# Designing an antibody around a target arginine

An arginine near the N-terminus of the target, the cyanophage baseplate Pam3 plug gp18 domain-containing protein, sits among the loops of the starting antibody Fv, touched by both chains.

Target sequence: MADSRYAFTPSENNNPPFQITVTLDGGNYIFKTWYNIYSRRWFFTLSDLNQNVIRNAPLISSTEALDINLVFNLFSQNTLIYRDDLGFIYVKDVSSS

Starting antibody: VH: EVQLVQSGAEVKKPGESLKISCKASGYSFTSYWIGWVRQMPGKGLEWMGIIYPGNSDTRYSPSFQGQVTISADKSISTAYLQWSSLKASDTAMYYCARESLNTGIEDYWGQGTLVTVSS VL: DIQMTQSPSSLSASVGDRVTITCQASQDILFTLNWYQQKPGKAPKLLIYDAKKLQTGVPSRFSGSGSGTDFTLTISSLQPEDIATYYCQQDIYRSPHTFGQGTKVEIK

Computed backbone of the complex, before any changes:
């Protein structure tokens, strides 16, 4: 499976809530971002198609020098990273890198 | 069906102004980036810049910054490329193109507008 | 600014030949490399996006490979209708997007 990217640019104009479907380990999951007004930072929620929450965590950006896997310890065939400098969420295939 | 229909060919003299148009239909105009590509006679494609009509966010290639103006009128789903003072070197084919939602690829193209600038 | 260099600038091949066109980026662009076909007098047409993904309606004889800085477009068996100029394009950032110089493909 080739690497994939999904356009996402969180801004003050993120109305309505941003939601995409991503493929991880051959399955489809719902990746939703939302702004936490108390912590003043963006979060993501990863859910299965039955709406069971798998992970809810801060939306932390990777850099060119360092990938931060948002789904650490959850999937074996894919990593999921966010690059705010590029405006994309990336699903990387571990075997094809 | 997504369509981008550009305004007709133009023959101009150096120093004249020009505004060419790209009318979009078949999709939500304000939800997609739309851009312009130049092709000089016998030459390759040159990316000029893009606009997001929903908020007018406009970005230019360094080579075209200050040389042209990209704009949009969302009430009529139309993007524009504009020169204040044409040069002979502006003679080219100009394409508008829409970017995909999921990537920055140009998945739909207009038919092109030929601009000829000569004395 | 990211420069894209295509090779060769032109080529001539027979119907049925395997044709390869290369594209090199001046810096790492991950997999964000697209291929376009332009026939004379026509607007460009998207063939391949994100290095390897075939656009809907594009014949399976077209394929893409590569990542990082080095990318290849392959036509497994050249057909007469494949006479065109082929362009690579990077779009790693929102702006600018850069095209290669083009590769003209002819039937000999």
């Amino acid at each position: 499976m080739a690497d994939s990217r999904y356009a996402f640019t969180p801004s003050e104009n993120n109305n309505p809530p941003f939601q995409i479907t991503v493929t991880l380990d051959g399955g489809n999951y719902i990746f939703k971002t939302w702004y936490n007004i108390y912590s003043r930072r963006w979060f993501f929620t990863l859910s299965d198609l039955n709406q069971n929450v798998i992970r809810n965590a801060p939306l932390i950006s990777s850099t060119e020098a360092l990938d931060i896997n948002l789904v650490f310890n959850l999937f074996s065939q894919n990593t999921l990273i966010y690059r705010d400098d590029l405006g994309f969420i990336y699903v990387k295939d571990v075997s094809s890198s | 069906e997504v369509q981008l229909v550009q305004s007709g060919a133009e023959v101009k003299k150096p120093g004249e102004s020009l505004k060419i148009s790209c009318k979009a239909s078949g999709y939500s105009f304000t939800s997609y980036w739309i851009g312009w590509v130049r092709q000089m006679p016998g030459k390759g494609l040159e990316w000029m810049g893009i606009i997001y009509p929903g908020n007018s966010d406009t970005r230019y290639s360094p080579s075209f910054q200050g040389q042209v103006t990209i704009s949009a009128d969302k009430s009529i789903s139309t993007a524009y490329l504009q020169w204040s003072s044409l040069k002979a070197s502006d003679t080219a084919m100009y394409y508008c193109a829409r970017e995909s939602l999921n990537t920055g690829i140009e998945d739909y193209w207009g038919q092109g507008t030929l601009v000829t600038v000569s004395s | 600014d990211i420069q894209m260099t295509q090779s060769p600038s032109s080529l001539s091949a027979s119907v049925g030949d395997r044709v390869t066109i290369t594209c090199q980026a001046s810096q790492d662009i991950l997999f964000t490399l697209n291929w376009y076909q332009q026939k004379p007098g026509k607007a460009p047409k998207l063939l391949i996006y994100d290095a390897k993904k075939l656009q809907t309606g594009v014949p399976s004889r077209f394929s893409g490979s590569g990542s990082g800085t080095d990318f290849t477009l392959t036509i497994s068996s050249l057909q007469p209708e494949d006479i065109a100029t082929y362009y690579c394009q990077q779009d790693i950032y929102r702006s600018p997007h850069t095209f290669g110089q083009g590769t003209k493909v002819e039937i000999k």

All structures and binding effects described here are computed, with no experimental measurement behind them. Numbering is sequential along each chain, which makes that arginine target Arg5. Each mutant is built on the best design so far, called the template, and only a predicted gain is carried forward.

## The loops around target Arg5

Problem: Light-chain Phe31 in CDR-L1 rests against target Asp3, Ser4, Arg5 and Tyr90. What follows from Phe31 to Arg?

Solution: A predicted loss, with no reliable placement of the antibody. Arginine probably fits this patch less well than a flat ring and may repel target Arg5.

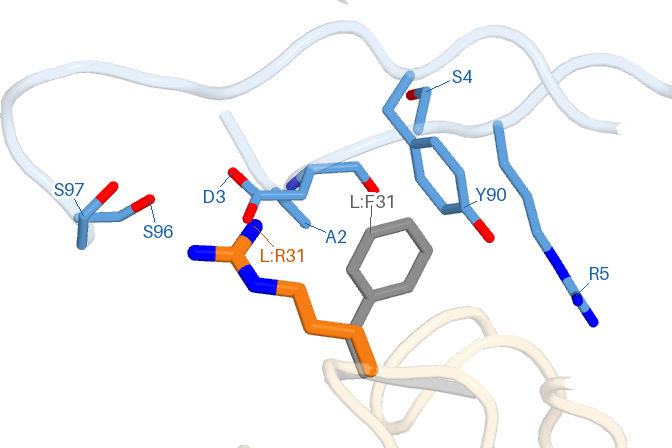
Light-chain Phe31 to Arg, overlaid on the template's pose, with the old side chain gray, the new one orange and target residues including Asp3, Ser4, Arg5 and Tyr90 blue. Here and below, any dashes link polar atoms that lie close in one sampled model; the text goes by what most predictions agree on, which may be fewer bonds.

Problem: Light-chain Ile92 in CDR-L3 touches target Leu86. Does Ile92 to Val matter?

Solution: Predicted binding is essentially unchanged, so isoleucine stays. Valine may offer similar hydrophobic contact, but the pose is too uncertain to tell.

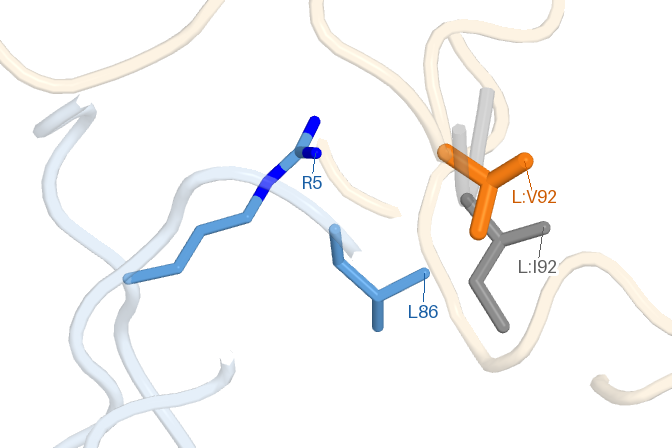
Light-chain Ile92 to Val, with target Arg5 and Leu86.

Problem: Heavy-chain Thr103 in CDR-H3 touches target Arg5, as does light-chain Phe31. How does heavy-chain Thr103 to Ile fare together with light-chain Phe31 to Ile?

Solution: The pair is predicted to impair binding, and no dependable pose emerges. A preference for the aromatic ring would fit both light-chain Phe31 mutants, although the heavy-chain substitution could also be responsible here.

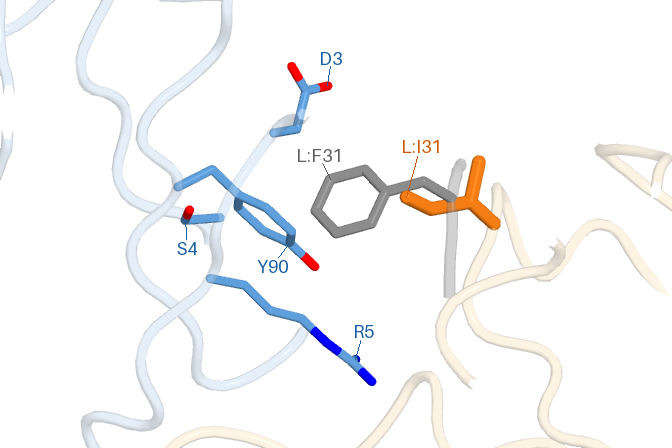
Light-chain Phe31 to Ile, with target Asp3, Ser4, Arg5 and Tyr90.

Problem: Light-chain Asp91 in CDR-L3 makes a salt bridge and a backbone hydrogen bond with target Arg5. What does Asp91 to Asn do?

Solution: This mutant is predicted to bind more tightly and becomes the template. The backbone bond survives, and a hydrogen bond replaces the salt bridge. Light-chain Arg94 gains contact with target Ala7 and a backbone bond to target Leu86. A neutral partner may suffice because light-chain Asp50 already offers target Arg5 a negative charge.

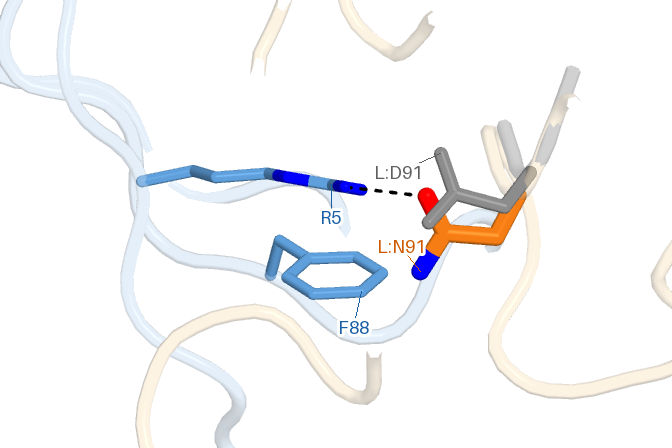
Light-chain Asp91 to Asn, with target Arg5 and Phe88.

## The light-chain flanks

Problem: Light-chain Tyr93 in CDR-L3 lies against target loop residues Asp85 and Leu86. What comes of Tyr93 to Trp?

Solution: A large predicted loss. The pose becomes uncertain, perhaps because the broad, rigid indole cannot fit beside this loop.

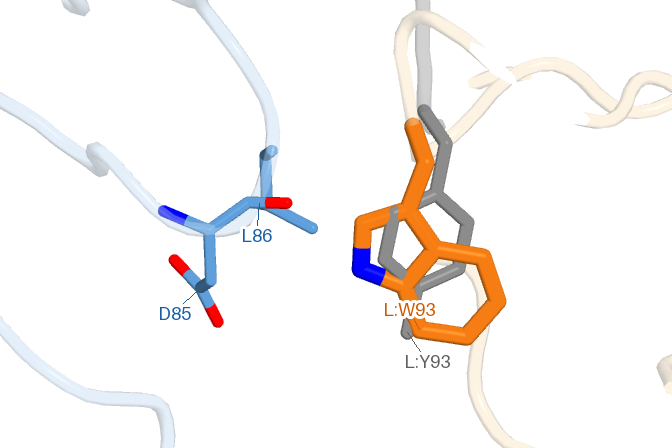
Light-chain Tyr93 to Trp, with target Asp85 and Leu86.

Problem: Light-chain Lys53 in CDR-L2 hydrogen-bonds to target Ser4. How does Lys53 to Val compare?

Solution: It is predicted to bind far more weakly and cannot be placed reliably. Valine's short, nonpolar side chain cannot make that bond, a likely contributor.

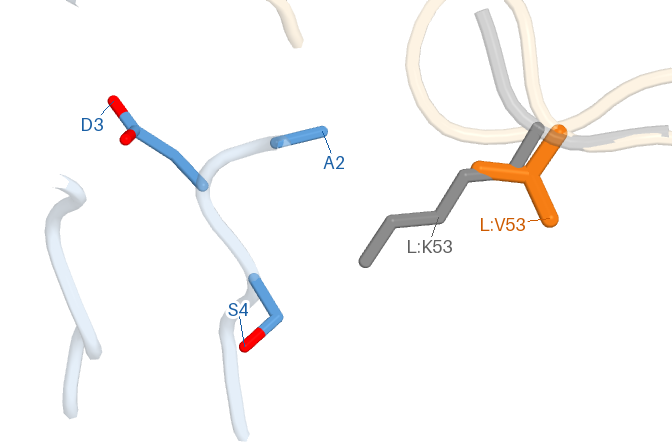
Light-chain Lys53 to Val, with target Ala2, Asp3 and Ser4.

## Along the target's N-terminal strand

Problem: Heavy-chain Asn102 in CDR-H3 touches target Tyr6 and pairs backbone to backbone with target Ala7. What is the effect of Asn102 to Arg?

Solution: The prediction is neutral, and asparagine stays. The same contacts persist, suggesting that arginine finds nothing extra in this setting.

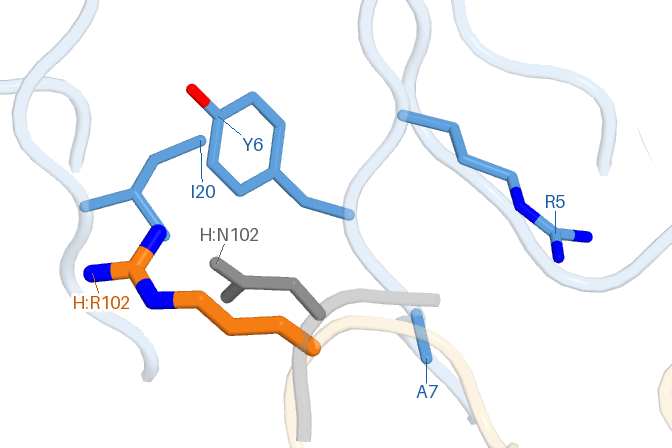
Heavy-chain Asn102 to Arg, with target Arg5, Tyr6, Ala7 and Ile20.

Problem: Light-chain Thr32 in CDR-L1 leans on target Arg5, while light-chain Pro96 in CDR-L3 has no lasting target contact. What happens with Thr32 to Ala plus Pro96 to Arg?

Solution: Together they are predicted to improve binding, and both enter the template. The alanine only grazes target Arg5, the new arginine finds no consistent target partner, and heavy-chain Asn102 leaves target Tyr6. These contacts do not explain the gain, and neither substitution can be credited alone.

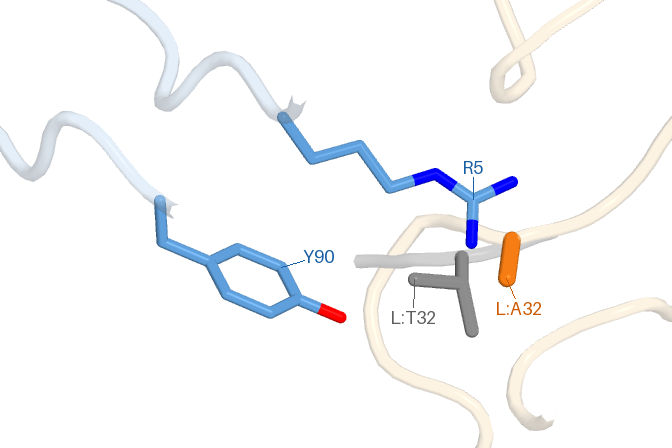
Light-chain Thr32 to Ala, with target Arg5 and Tyr90.

Problem: Heavy-chain Tyr52 in CDR-H2 brushes target Ser11 and Asn15, and light-chain Asp50 in CDR-L2 forms a salt bridge with target Arg5. What about Tyr52 to Ser combined with Asp50 to Leu?

Solution: The result is a predicted loss. Serine makes no regular target contact, and leucine touches target Arg5 without balancing its charge. CDR-H3 also rearranges its backbone bonds to the strand. The missing salt bridge is a plausible cause, but the substitutions are not tested separately.

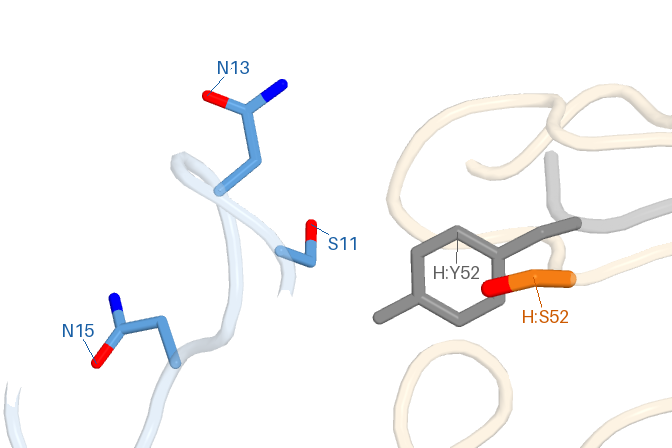
Heavy-chain Tyr52 to Ser, with target Ser11, Asn13 and Asn15.

Problem: Light-chain Leu30 in CDR-L1 only just reaches target Tyr90. Does Leu30 to Pro make a difference?

Solution: It brings a predicted gain and is kept. Proline has no persistent target contact, but heavy-chain Asn55 gains a hydrogen bond to the backbone of target Ser11. The effect may be indirect, through a stiffer CDR-L1.

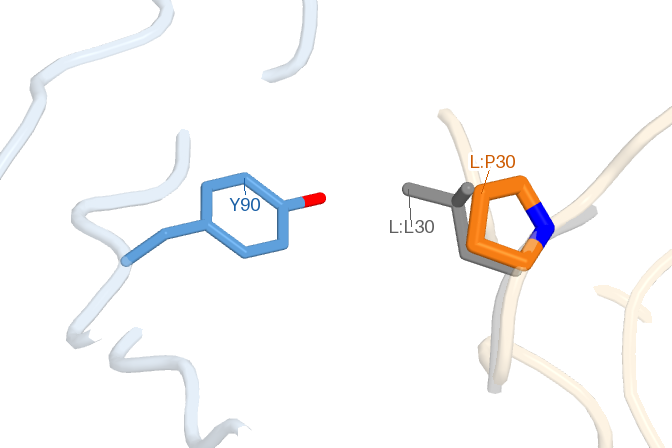
Light-chain Leu30 to Pro, with target Tyr90.

Problem: Heavy-chain Asn102 now makes only its backbone bond to target Ala7. How does Asn102 to Arg fare on this template?

Solution: This time it is predicted to improve binding and is carried forward. Arginine keeps the bond and reaches target Phe18. Heavy-chain Thr30 and Ser31 gain hydrogen bonds to target Asn15, and heavy-chain Asp57 settles against target Ser11. The intervening substitutions may have positioned the heavy chain to benefit from a previously neutral change.

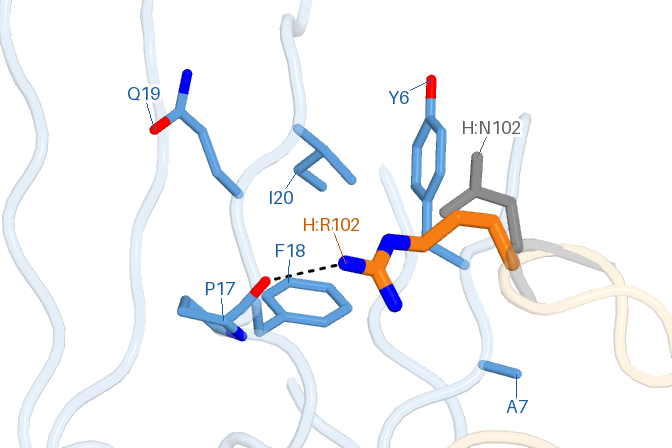
Heavy-chain Asn102 to Arg, with target residues including Tyr6, Ala7 and Phe18.

Problem: Light-chain Ala32 makes only glancing contact with target Arg5. What follows from Ala32 to Gln?

Solution: Predicted binding falls sharply. Glutamine touches target Arg5 and hydrogen-bonds to target Tyr90, but the pose shifts, separating heavy-chain Thr30 from target Asn15 and heavy-chain Leu101 from target Pro16. The longer side chain seems to gain local contacts at the expense of distant ones.

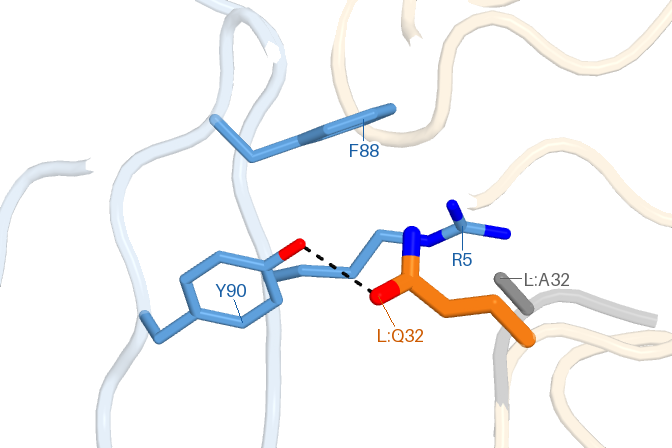
Light-chain Ala32 to Gln, with target Arg5, Phe88 and Tyr90.

## The target's loops

Problem: Light-chain Arg94 in CDR-L3 touches target Ala7 and Phe88, hydrogen-bonds to target Thr9, forms a salt bridge with target Glu12 and pairs with the backbone of target Leu86. What does Arg94 to Tyr do?

Solution: It is predicted to impair binding severely. Tyrosine preserves the packing and backbone bond but loses the salt bridge and side-chain hydrogen bond, while CDR-H1 loses contacts with target Thr9 and Asn15. Packing apparently cannot replace arginine's polar interactions.

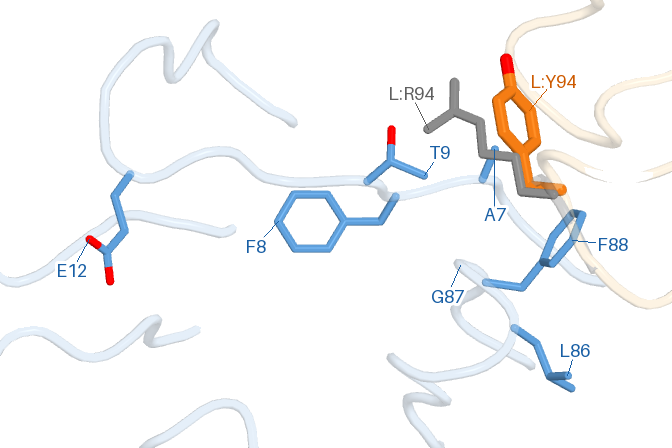
Light-chain Arg94 to Tyr, with target residues including Ala7, Thr9, Glu12, Leu86 and Phe88.

Problem: Heavy-chain Asp57 in CDR-H2 touches and hydrogen-bonds to target Ser11. What comes of Asp57 to Pro?

Solution: The predicted loss is large. That contact disappears, as do those of heavy-chain Thr30 and Tyr52 with target Asn15 and heavy-chain Trp33 with target Thr9. Proline lacks a polar side chain and may also distort CDR-H2.

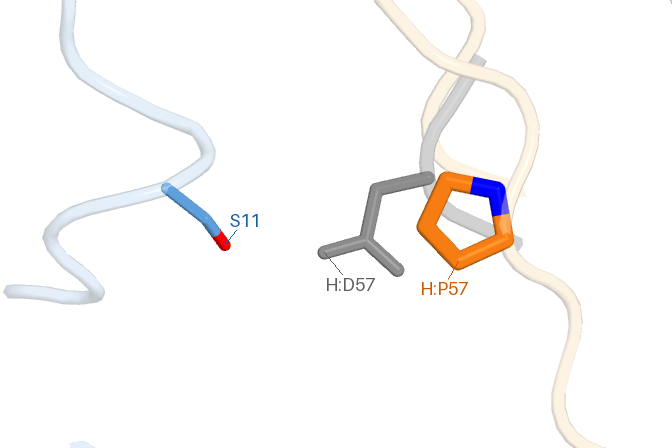
Heavy-chain Asp57 to Pro, with target Ser11.

Problem: Light-chain Tyr93 still rests on target Asp85 and Leu86. How does Tyr93 to Arg compare?

Solution: Predicted binding holds about level, and tyrosine stays. Arginine touches target Leu86 and hydrogen-bonds to the backbone of target Asp85. Its flexibility may let it fit where tryptophan seemingly cannot.

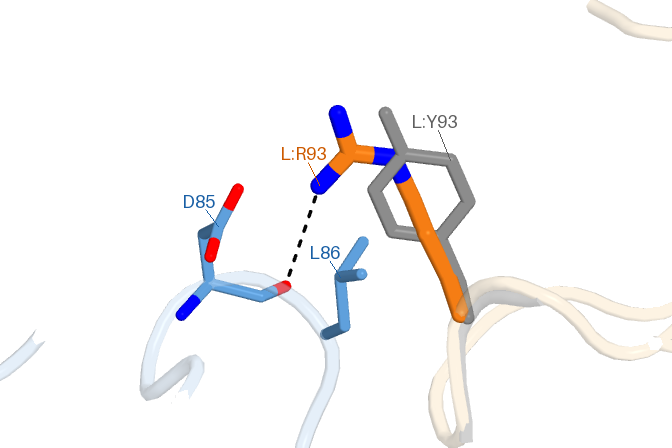
Light-chain Tyr93 to Arg, with target Asp85 and Leu86.

Problem: Heavy-chain Arg102 bonds to the backbone of target Ala7 and lies against target Phe18. What is the effect of Arg102 to Trp?

Solution: The mutant is predicted to bind more weakly. Tryptophan retains those contacts and adds target Pro16, so the contacts leave the loss unexplained.

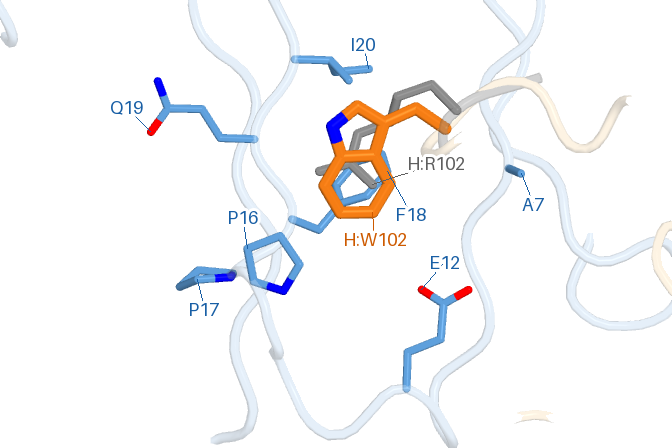
Heavy-chain Arg102 to Trp, with target residues including Ala7, Pro16 and Phe18.

## The whole interface

The best design combines light-chain Leu30 to Pro, Thr32 to Ala, Asp91 to Asn and Pro96 to Arg with heavy-chain Asn102 to Arg. It is predicted to bind far more tightly than the start, with a confidently modelled interface.

Final antibody: VH: EVQLVQSGAEVKKPGESLKISCKASGYSFTSYWIGWVRQMPGKGLEWMGIIYPGNSDTRYSPSFQGQVTISADKSISTAYLQWSSLKASDTAMYYCARESLRTGIEDYWGQGTLVTVSS VL: DIQMTQSPSSLSASVGDRVTITCQASQDIPFALNWYQQKPGKAPKLLIYDAKKLQTGVPSRFSGSGSGTDFTLTISSLQPEDIATYYCQQNIYRSRHTFGQGTKVEIK

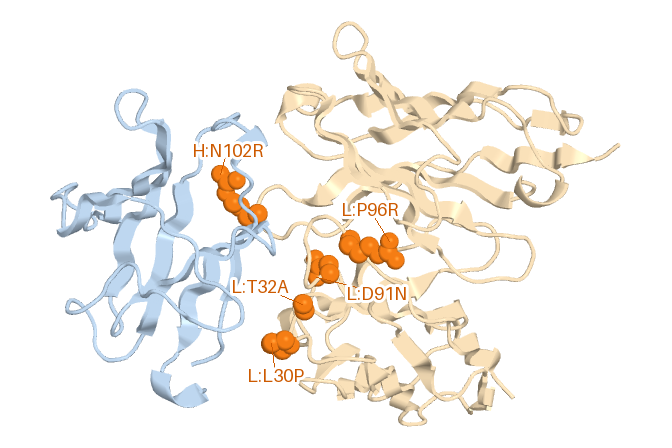
The final complex, with the target pale blue, the antibody pale orange and side chains that differ from the start as orange spheres.

Around target Arg5, the predictions favor aromatic Phe31, neutral polar Asn91 and probably acidic Asp50 on the light chain, with light-chain Lys53 available to bond target Ser4. They also favor light-chain Pro30 and a small light-chain residue at 32, although alanine's gain appears only alongside light-chain Arg96.

Across the target's loops, they favor polar partners: light-chain Arg94 for target Thr9 and Glu12, heavy-chain Asp57 for target Ser11, and CDR-H1 hydrogen bonds for target Asn15. Once the light-chain substitutions are in place, heavy-chain Arg102 suits target Ala7 and Phe18. Light-chain position 93 accepts tyrosine or arginine beside target Leu86.

The predictions argue against tryptophan at light-chain 93 or heavy-chain 102, arginine at light-chain 31, glutamine at light-chain 32 and proline at heavy-chain 57. They also disfavor trading a charged contact for packing alone, as tyrosine does at light-chain 94.